# Designing a minibinder against an SRPBCC family protein

A lysine projects from a helix of the target, offering a binder both a charged tip and a long hydrocarbon stem. Nearby lie a hydrophobic loop and a short turn flanked by an arginine. The target is an SRPBCC family protein from the Acinetobacter calcoaceticus/baumannii complex, and the binder has 77 residues and three helices.

Target sequence: MVTIEHAFLIPAEIDKVFKYLANPGNDASWQLSCKHSELLDTTPRVGSKYELNLSFASRELAFKGEITHLVPNELYAFQVLEGPFYYKGTYRFKQHPEGTWIEWLFEAEPGGFFGVFPNALLKKMVLAQFKKDLANLQALAQKGGTYEAVSTQTQEIEEPSVEVKNHCRR

Starting binder: MSEEDFENEEDKEDYREVEKMLDRGRKYKDPETDEAIQILIDVYKENGLEYDGGDPYSEEGREQLMELLVKLLKQMQ

Co-folded model of the target and the binder:
Amino acid sequence: MVTIEHAFLIPAEIDKVFKYLANPGNDASWQLSCKHSELLDTTPRVGSKYELNLSFASRELAFKGEITHLVPNELYAFQVLEGPFYYKGTYRFKQHPEGTWIEWLFEAEPGGFFGVFPNALLKKMVLAQFKKDLANLQALAQKGGTYEAVSTQTQEIEEPSVEVKNHCRR
Amino acid sequence: MSEEDFENEEDKEDYREVEKMLDRGRKYKDPETDEAIQILIDVYKENGLEYDGGDPYSEEGREQLMELLVKLLKQMQ
Repeated sequence: MVTIEHAFLIPAEIDKVFKYLANPGNDASWQLSCKHSELLDTTPRVGSKYELNLSFASRELAFKGEITHLVPNELYAFQVLEGPFYYKGTYRFKQHPEGTWIEWLFEAEPGGFFGVFPNALLKKMVLAQFKKDLANLQALAQKGGTYEAVSTQTQEIEEPSVEVKNHCRR
Repeated sequence: MSEEDFENEEDKEDYREVEKMLDRGRKYKDPETDEAIQILIDVYKENGLEYDGGDPYSEEGREQLMELLVKLLKQMQ
């Protein structure tokens, strides 16, 4: 089991941050490594299925997963049901004077050739990719965009305004 | 290049673990290790680090893989 943790600030209201992040259908809109994401439900709820296509080391990795925990403005967690390896992830949300404080936990069981790969290096590579994705999300929040809950419809997502406050990063 | 480039113990350990992976691959020639080495090469490319050392188990290939690893670890700080 490879375990990775990272804590960070999103300069936006917790209600909006939670609704956006706690929907795996939105992953492709902020994760640079995610080529496709789809929620297989009308709205996110515990037991909702999703599909993701992630890019890593010039390889496209297809995953099907489910939401395991969804507590408004507190907890969003998910796990793989089908894919090249098992993982689960957790986002814990906390109010912060300058926005939303998030504690991210990622746990994976590397299998096959990933299991031969040095675990500490694999952790560094996964965290580095997540930080790139995170920087993109933080930039979206800074541009005054707002986060909306993604419906099951494939309509375009409009980018409403976001209240942004200054903060020293990390 | 190896000793001066490692300011923390985690990077030194990563360097040693990749050496062990290369040694296991050369000795056992298992497909999983071959693919792990190819993944490493592809990660190098994604980070602007070109591998052109040929056979990764040759002396030249091994030296380049380890040299690029040092550069990669520095980029990830």

All structures and binding outcomes here are computed predictions, not laboratory measurements. Each round edits the incumbent, the best binder so far.

## Round 1: E32T+A36H+M76R

Binder Glu32 and Ala36 graze the target around Phe113, while binder Met76 rests on target Lys124 and Met125. What happens with threonine, histidine and arginine in their places?

The design scores far below the incumbent and is dropped. No reliable bound arrangement emerges, so there are no contacts to inspect. Arg76 may repel the target lysine, or His36 may crowd the loop.

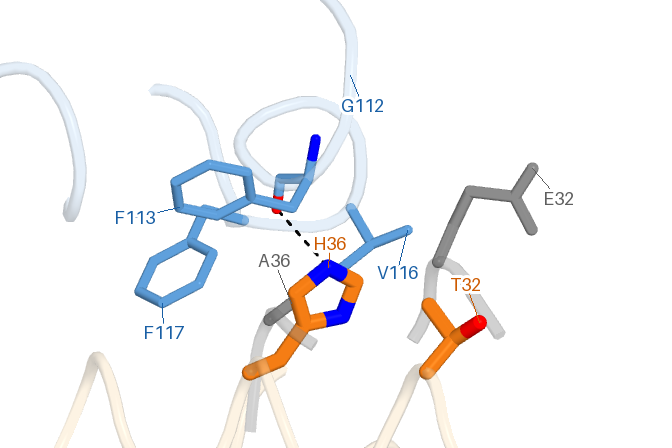
A36H and E32T near target Gly112, Phe113, Val116 and Phe117, with old side chains gray, new ones orange and target residues blue. Throughout, dashed lines are the polar contacts of just the one model drawn; the text follows the consensus of the predictions, so the two can differ.

## Round 2: E10R+L40F

Binder Glu10 just reaches target Lys124, and binder Leu40 lies against target Phe117. How do a reversed charge and an aromatic ring fare?

The modelled interaction gets weaker, and the incumbent stays. Phe40 touches target Leu121 as well as Phe117, while Arg10 only brushes the lysine. Like charges or an awkwardly fitting ring may outweigh the added contact.

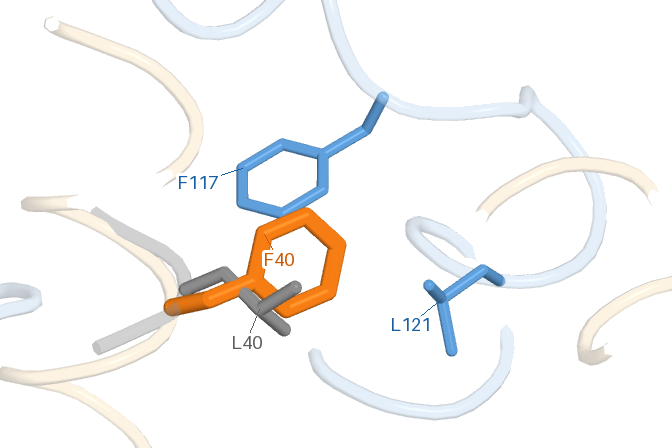
L40F beside target Phe117 and Leu121.

## Round 3: E46V+L73S

Binder Glu46 hydrogen-bonds to the backbone of the target turn, Ala57 and Ser58. Binder Leu73 skims target Leu121 and Lys124. What do valine and serine change?

The design scores about level with the incumbent and is not adopted. Val46 packs against the turn, which may compensate for the lost hydrogen bonds, and Ser73 grazes the lysine. Elsewhere, binder Glu13 meets target Ala120, and binder Asp14 stops packing against the lysine.

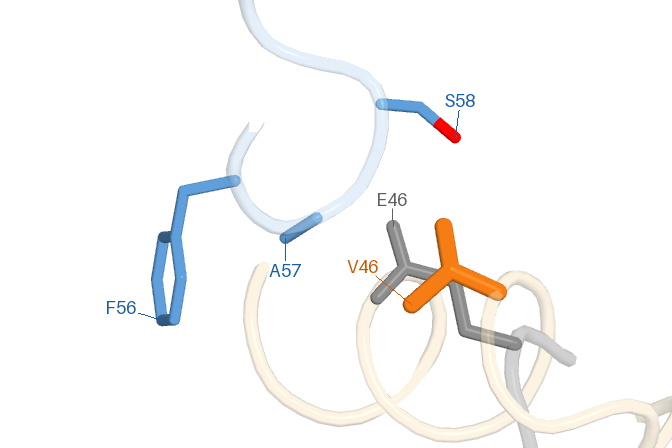
E46V beside target Phe56, Ala57 and Ser58.

## Round 4: E17R+E32K+L40V

Binder Glu17 leans on target Pro118, binder Leu40 on target Phe117, and binder Glu32 skirts the same loop. How does the target take two positive charges and a shorter side chain?

These edits are expected to hurt and are discarded. Arg17 adds target Asn119, Val40 adds target Pro118, and Lys32 remains peripheral. Binder Glu10 pairs with target Lys123, but binder Asp14 trades target Leu121 and Lys124 for Pro118 and Asn119. That shift toward the loop may be the cost.

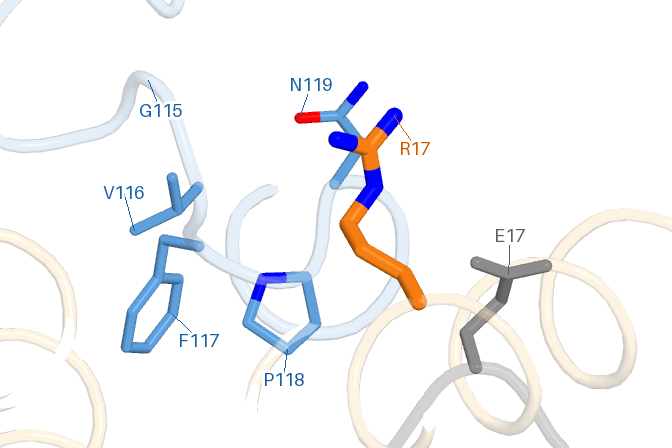
E17R beside the target stretch from Gly115 to Asn119.

## Round 5: E10Q+D14E+M76E

Target Lys124 has a glancing contact with binder Glu10, a salt bridge with binder Asp14 and packing from binder Met76. What if the acidic groups around it are rearranged?

The result scores below the incumbent, which stands. Gln10 has no lasting contact, and Glu14 keeps the salt bridge but loses a hydrogen bond to the backbone of target Leu121. Binder Glu76 and Leu73 both lie against the lysine. A charge at 76 may suit these partly hydrophobic surroundings poorly, though the edits cannot be separated.

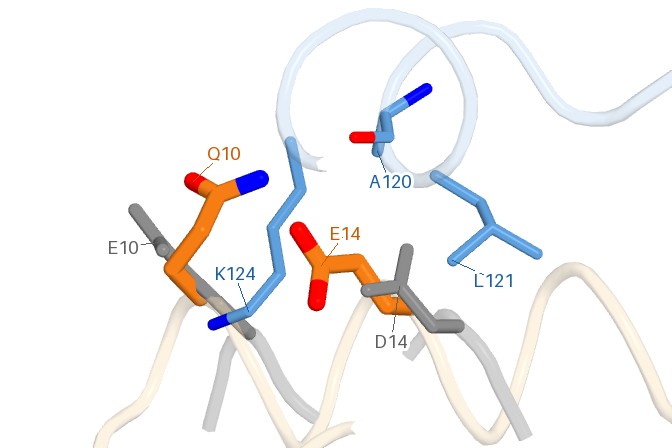
D14E and E10Q near target Ala120, Leu121 and Lys124.

## Round 6: M76L+Q77N

Binder Met76 touches target Lys124 and Met125, while the binder's terminal Gln77 has no regular partner. Do two conservative swaps matter?

The modelled interaction gets stronger, and this design becomes the incumbent. Leu76 rests on the lysine alone and Asn77 stays free, so the contacts do not explain the gain. One possibility is that leucine supplies hydrophobic surface with less flexibility to lose on binding.

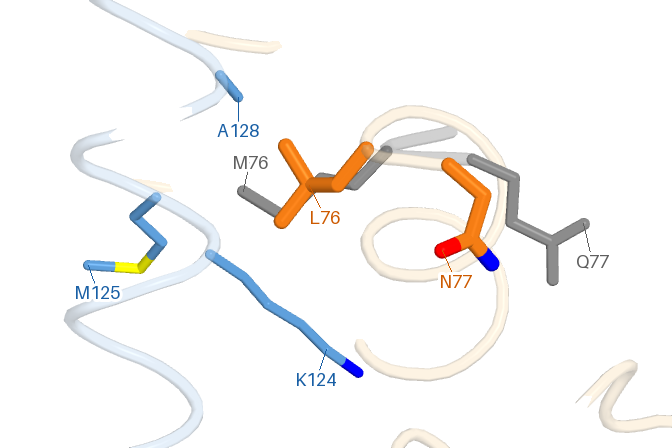
M76L and Q77N near target Lys124, Met125 and Ala128.

## Round 7: E32Y+E46N

Binder Glu32 now brushes target Gly115 and Val116, and binder Glu46 still hydrogen-bonds to the target turn. What comes of a ring at 32 and a short amide at 46?

The pair is expected to hurt and is set aside. Tyr32 settles on target Gly112 and Phe113, and binder Glu10 and Leu69 gain contacts with the target helix. Asn46, however, scarcely reaches the turn, suggesting that it preserves neither the hydrogen bonding nor the packing there.

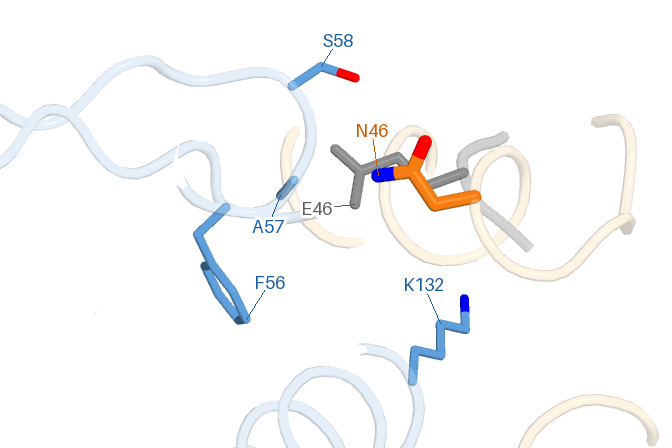
E46N with target Phe56, Ala57, Ser58 and Lys132.

## Round 8: D11L+L76N

Binder Asp11 forms a salt bridge with target Lys124, and binder Leu76 packs against the same residue. What if the first becomes nonpolar and the second polar?

This design falls far below the incumbent in the predictions and is rejected. It cannot be placed on the target with confidence. Disturbing both charge pairing and hydrophobic cover around the lysine is a plausible cause.

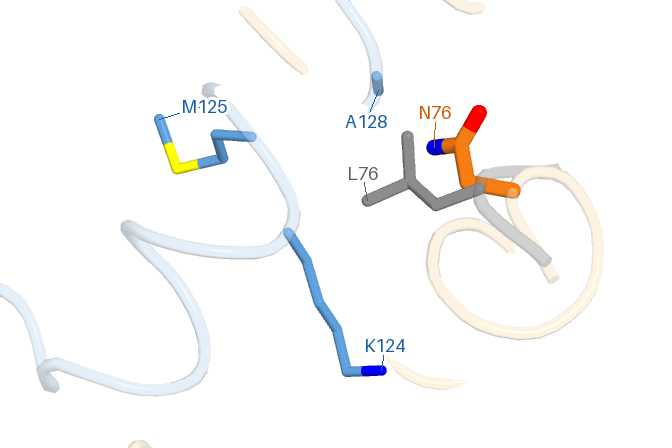
L76N near target Lys124, Met125 and Ala128.

## Round 9: E32R+A36L

Binder Glu32 sits at the edge of the target loop, and binder Ala36 nestles against target Val116 and Phe117. How do larger side chains do here?

The modelled interaction is essentially unchanged, so the incumbent remains. Arg32 packs against target Val116, while Leu36 keeps only Phe117. Binder Asp14 and Thr33 lose packing, and binder Glu35 loses its salt bridge to target Arg59. Gains and losses may simply cancel.

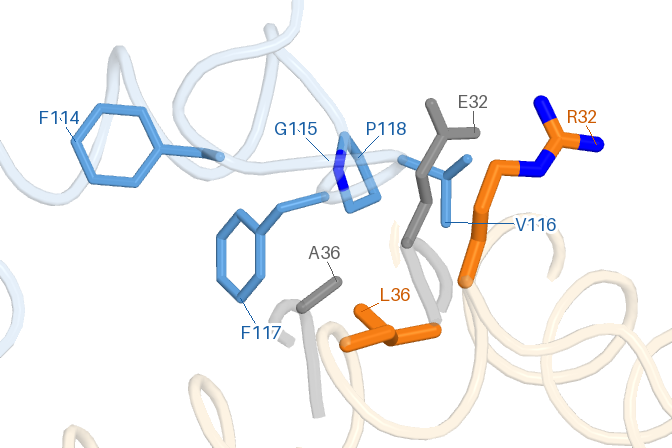
A36L and E32R beside the target stretch from Phe114 to Pro118.

## Round 10: R24E+L73F

Binder Arg24 lightly touches target Val116, as binder Leu73 does target Leu121 and Lys124. What follows from editing these outlying positions?

The design scores below the incumbent and goes no further. Phe73 packs against both its target neighbours, but Glu24 loses touch, and binder Asp14 and Thr33 stop packing against target Leu121 and Val116, respectively. The ring may displace existing contacts, or the charge reversal may unsettle the binder.

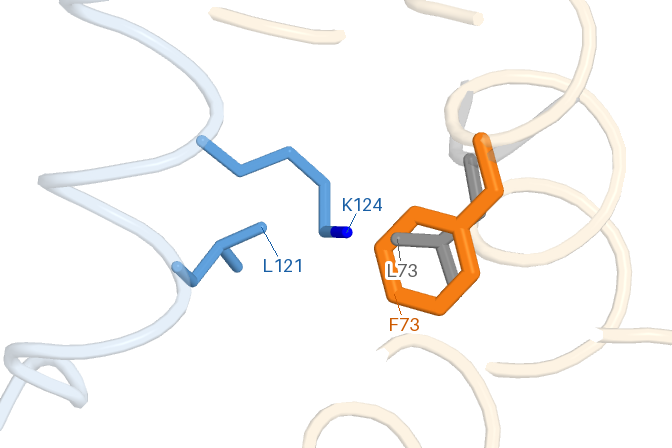
L73F beside target Leu121 and Lys124.

## Round 11: T33L+Q38W+D42F

Binder Thr33 rests on target Val116, and binder Gln38 grazes target Arg59. Binder Asp42 forms a salt bridge with that arginine and touches target Ala57. What does a more hydrophobic second helix bring?

The modelled interaction gets much weaker, and the edits are dropped. Leu33 and Phe42 keep the old packing, while Trp38 finds no partner. The salt bridge disappears, binder Ile39 leaves the arginine, and binder Glu46 releases target Ala57. Losing this network probably outweighs the new contacts of binder Glu10 with target Ala120 and Lys124.

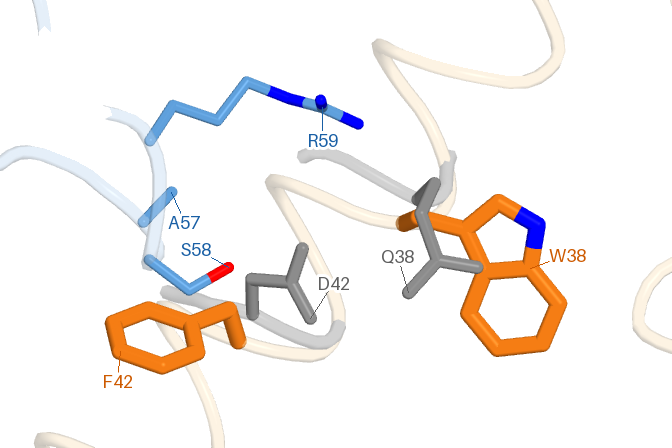
D42F and Q38W near target Ala57, Ser58 and Arg59.

## Round 12: E10Y+E17R+I39M

Binder Glu10 skims target Lys124, binder Glu17 meets target Pro118, and binder Ile39 sits among target Arg59, Phe114 and Phe117. How do tyrosine, arginine and methionine compare?

Together they are expected to hurt, leaving the incumbent in place. Met39 additionally reaches target Phe56 and Phe113, and the other positions keep their partners, so contacts alone do not account for the result. Removing two acids near a lysine-bearing helix may contribute.

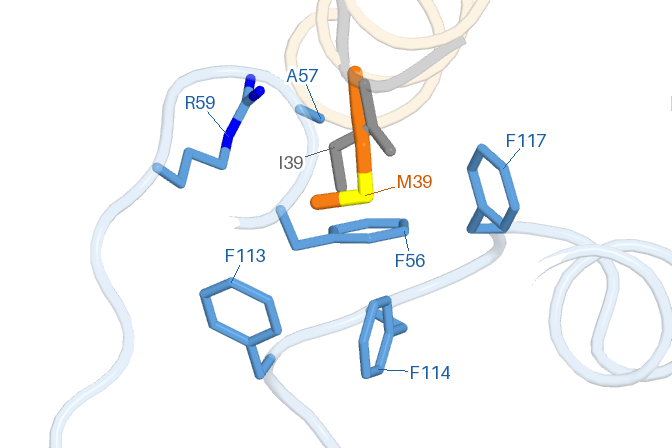
I39M among target Phe56, Arg59, Phe113, Phe114 and Phe117.

## Round 13: E32P

Binder Glu32 makes only faint contact with target Gly115 and Val116. What does proline alone do?

It scores below the incumbent and is not kept. Pro32 just grazes target Val116. Proline restricts the backbone and lacks an amide hydrogen, which may spoil how this part of the helix meets the loop.

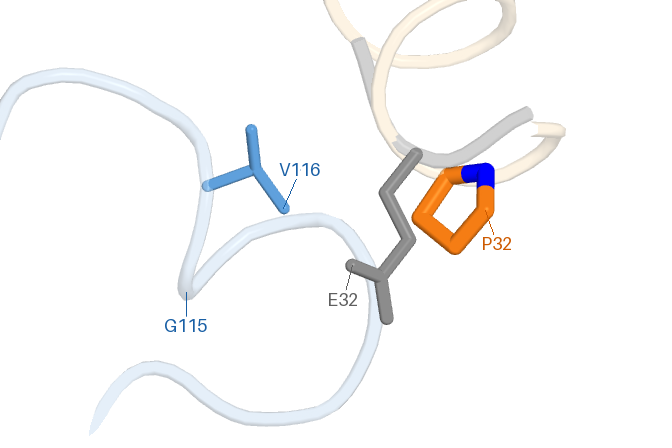
E32P beside target Gly115 and Val116.

## Round 14: E32L+A36I+E46H

Binder Glu32 borders the target loop, binder Ala36 packs into it, and binder Glu46 hydrogen-bonds to the target turn. What happens with two branched side chains and a histidine?

The modelled interaction becomes far weaker, and the incumbent holds. Leu32 and Ile36 both meet target Val116, but position 36 loses target Phe117, and binder Thr33, Glu35 and Ile39 also shed contacts. His46 leaves the turn to hydrogen-bond with target Gln129. Disrupting loop and turn together may explain the size of the drop.

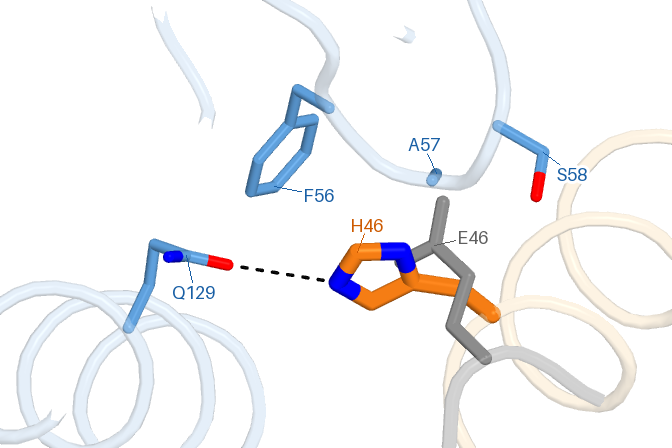
E46H with target Phe56, Ala57, Ser58 and Gln129.

## Round 15: E35V

Binder Glu35 forms a salt bridge with target Arg59. What is the effect of exchanging it for a small hydrophobic residue?

The edit is expected to help, and it joins the incumbent. Val35 packs against target Phe114 and Gly115. Binder Glu32 now rests on that glycine and forms a backbone-to-backbone hydrogen bond with target Val116, although binder Thr33 and Ile39 lose some packing. A closer fit to the loop appears to be worth more than this salt bridge, perhaps because binder Asp42 already pairs with the arginine.

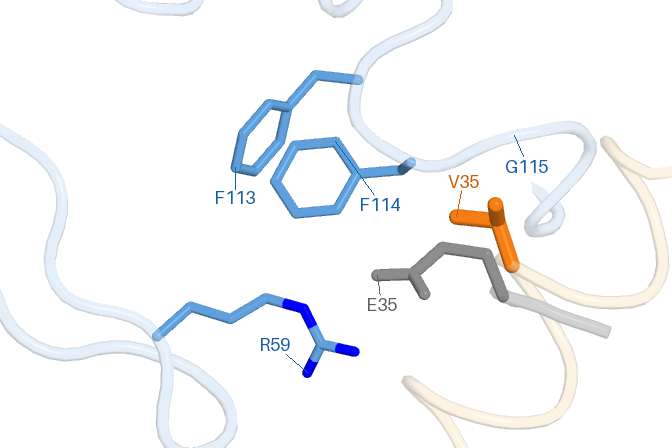
E35V with target Arg59, Phe113, Phe114 and Gly115.

## Round 16: D14I+E32G+E46Q

Binder Asp14 touches target Leu121 and pairs with target Lys124. Binder Glu32 and Glu46 hydrogen-bond to the target's loop and turn. What if all three acids go?

The design scores above the incumbent and replaces it. Ile14 lies across target Ala120, Leu121 and Lys124, Gly32 keeps the backbone bond to target Val116, and Gln46 still hydrogen-bonds to target Ala57. The lysine gains a salt bridge from binder Glu10, packing from binder Leu73 and a hydrogen bond from binder Asn77. Better enclosure of it may explain the gain, though no single edit can be credited.

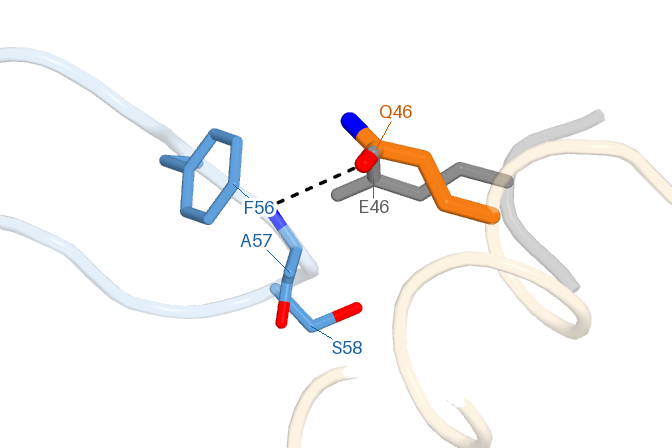
E46Q beside target Phe56, Ala57 and Ser58.

## What this target wants from a binder

The best design carries D14I+E32G+E35V+E46Q+M76L+Q77N. It scores far above the start, and its interface is predicted with confidence.

Final binder: MSEEDFENEEDKEIYREVEKMLDRGRKYKDPGTDVAIQILIDVYKQNGLEYDGGDPYSEEGREQLMELLVKLLKQLN

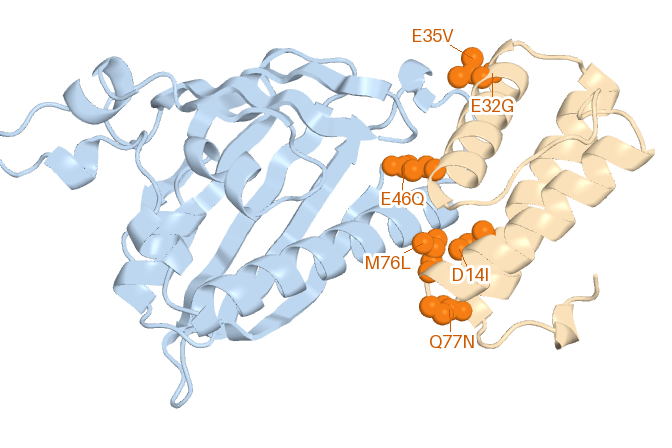
The final complex, with the target pale blue, the binder pale orange and side chains that differ from the start as orange spheres.

Around target Lys124, the predictions favor acids at binder positions 10 and 11 for the charge, with aliphatic residues at 14, 69, 73 and 76 covering the lysine and its helix. Every design with a charged or polar residue at 76 scores lower, although each carries other edits.

Along the target loop from Phe114 to Pro118, they favor compact hydrophobic side chains: binder Val35, Ala36, Ile39 and Leu40, flanked by Glu17 and Met21. Binder position 32 contributes through its backbone, so glycine serves and proline is best avoided.

At the target turn, they favor an acid at binder position 42 for target Arg59, and a residue at binder position 46 that stays in contact with target Ala57, such as glutamine or glutamate. Extra bulk is not rewarded for its own sake: every design that adds an aromatic ring scores below its incumbent, even when the ring touches more of the target.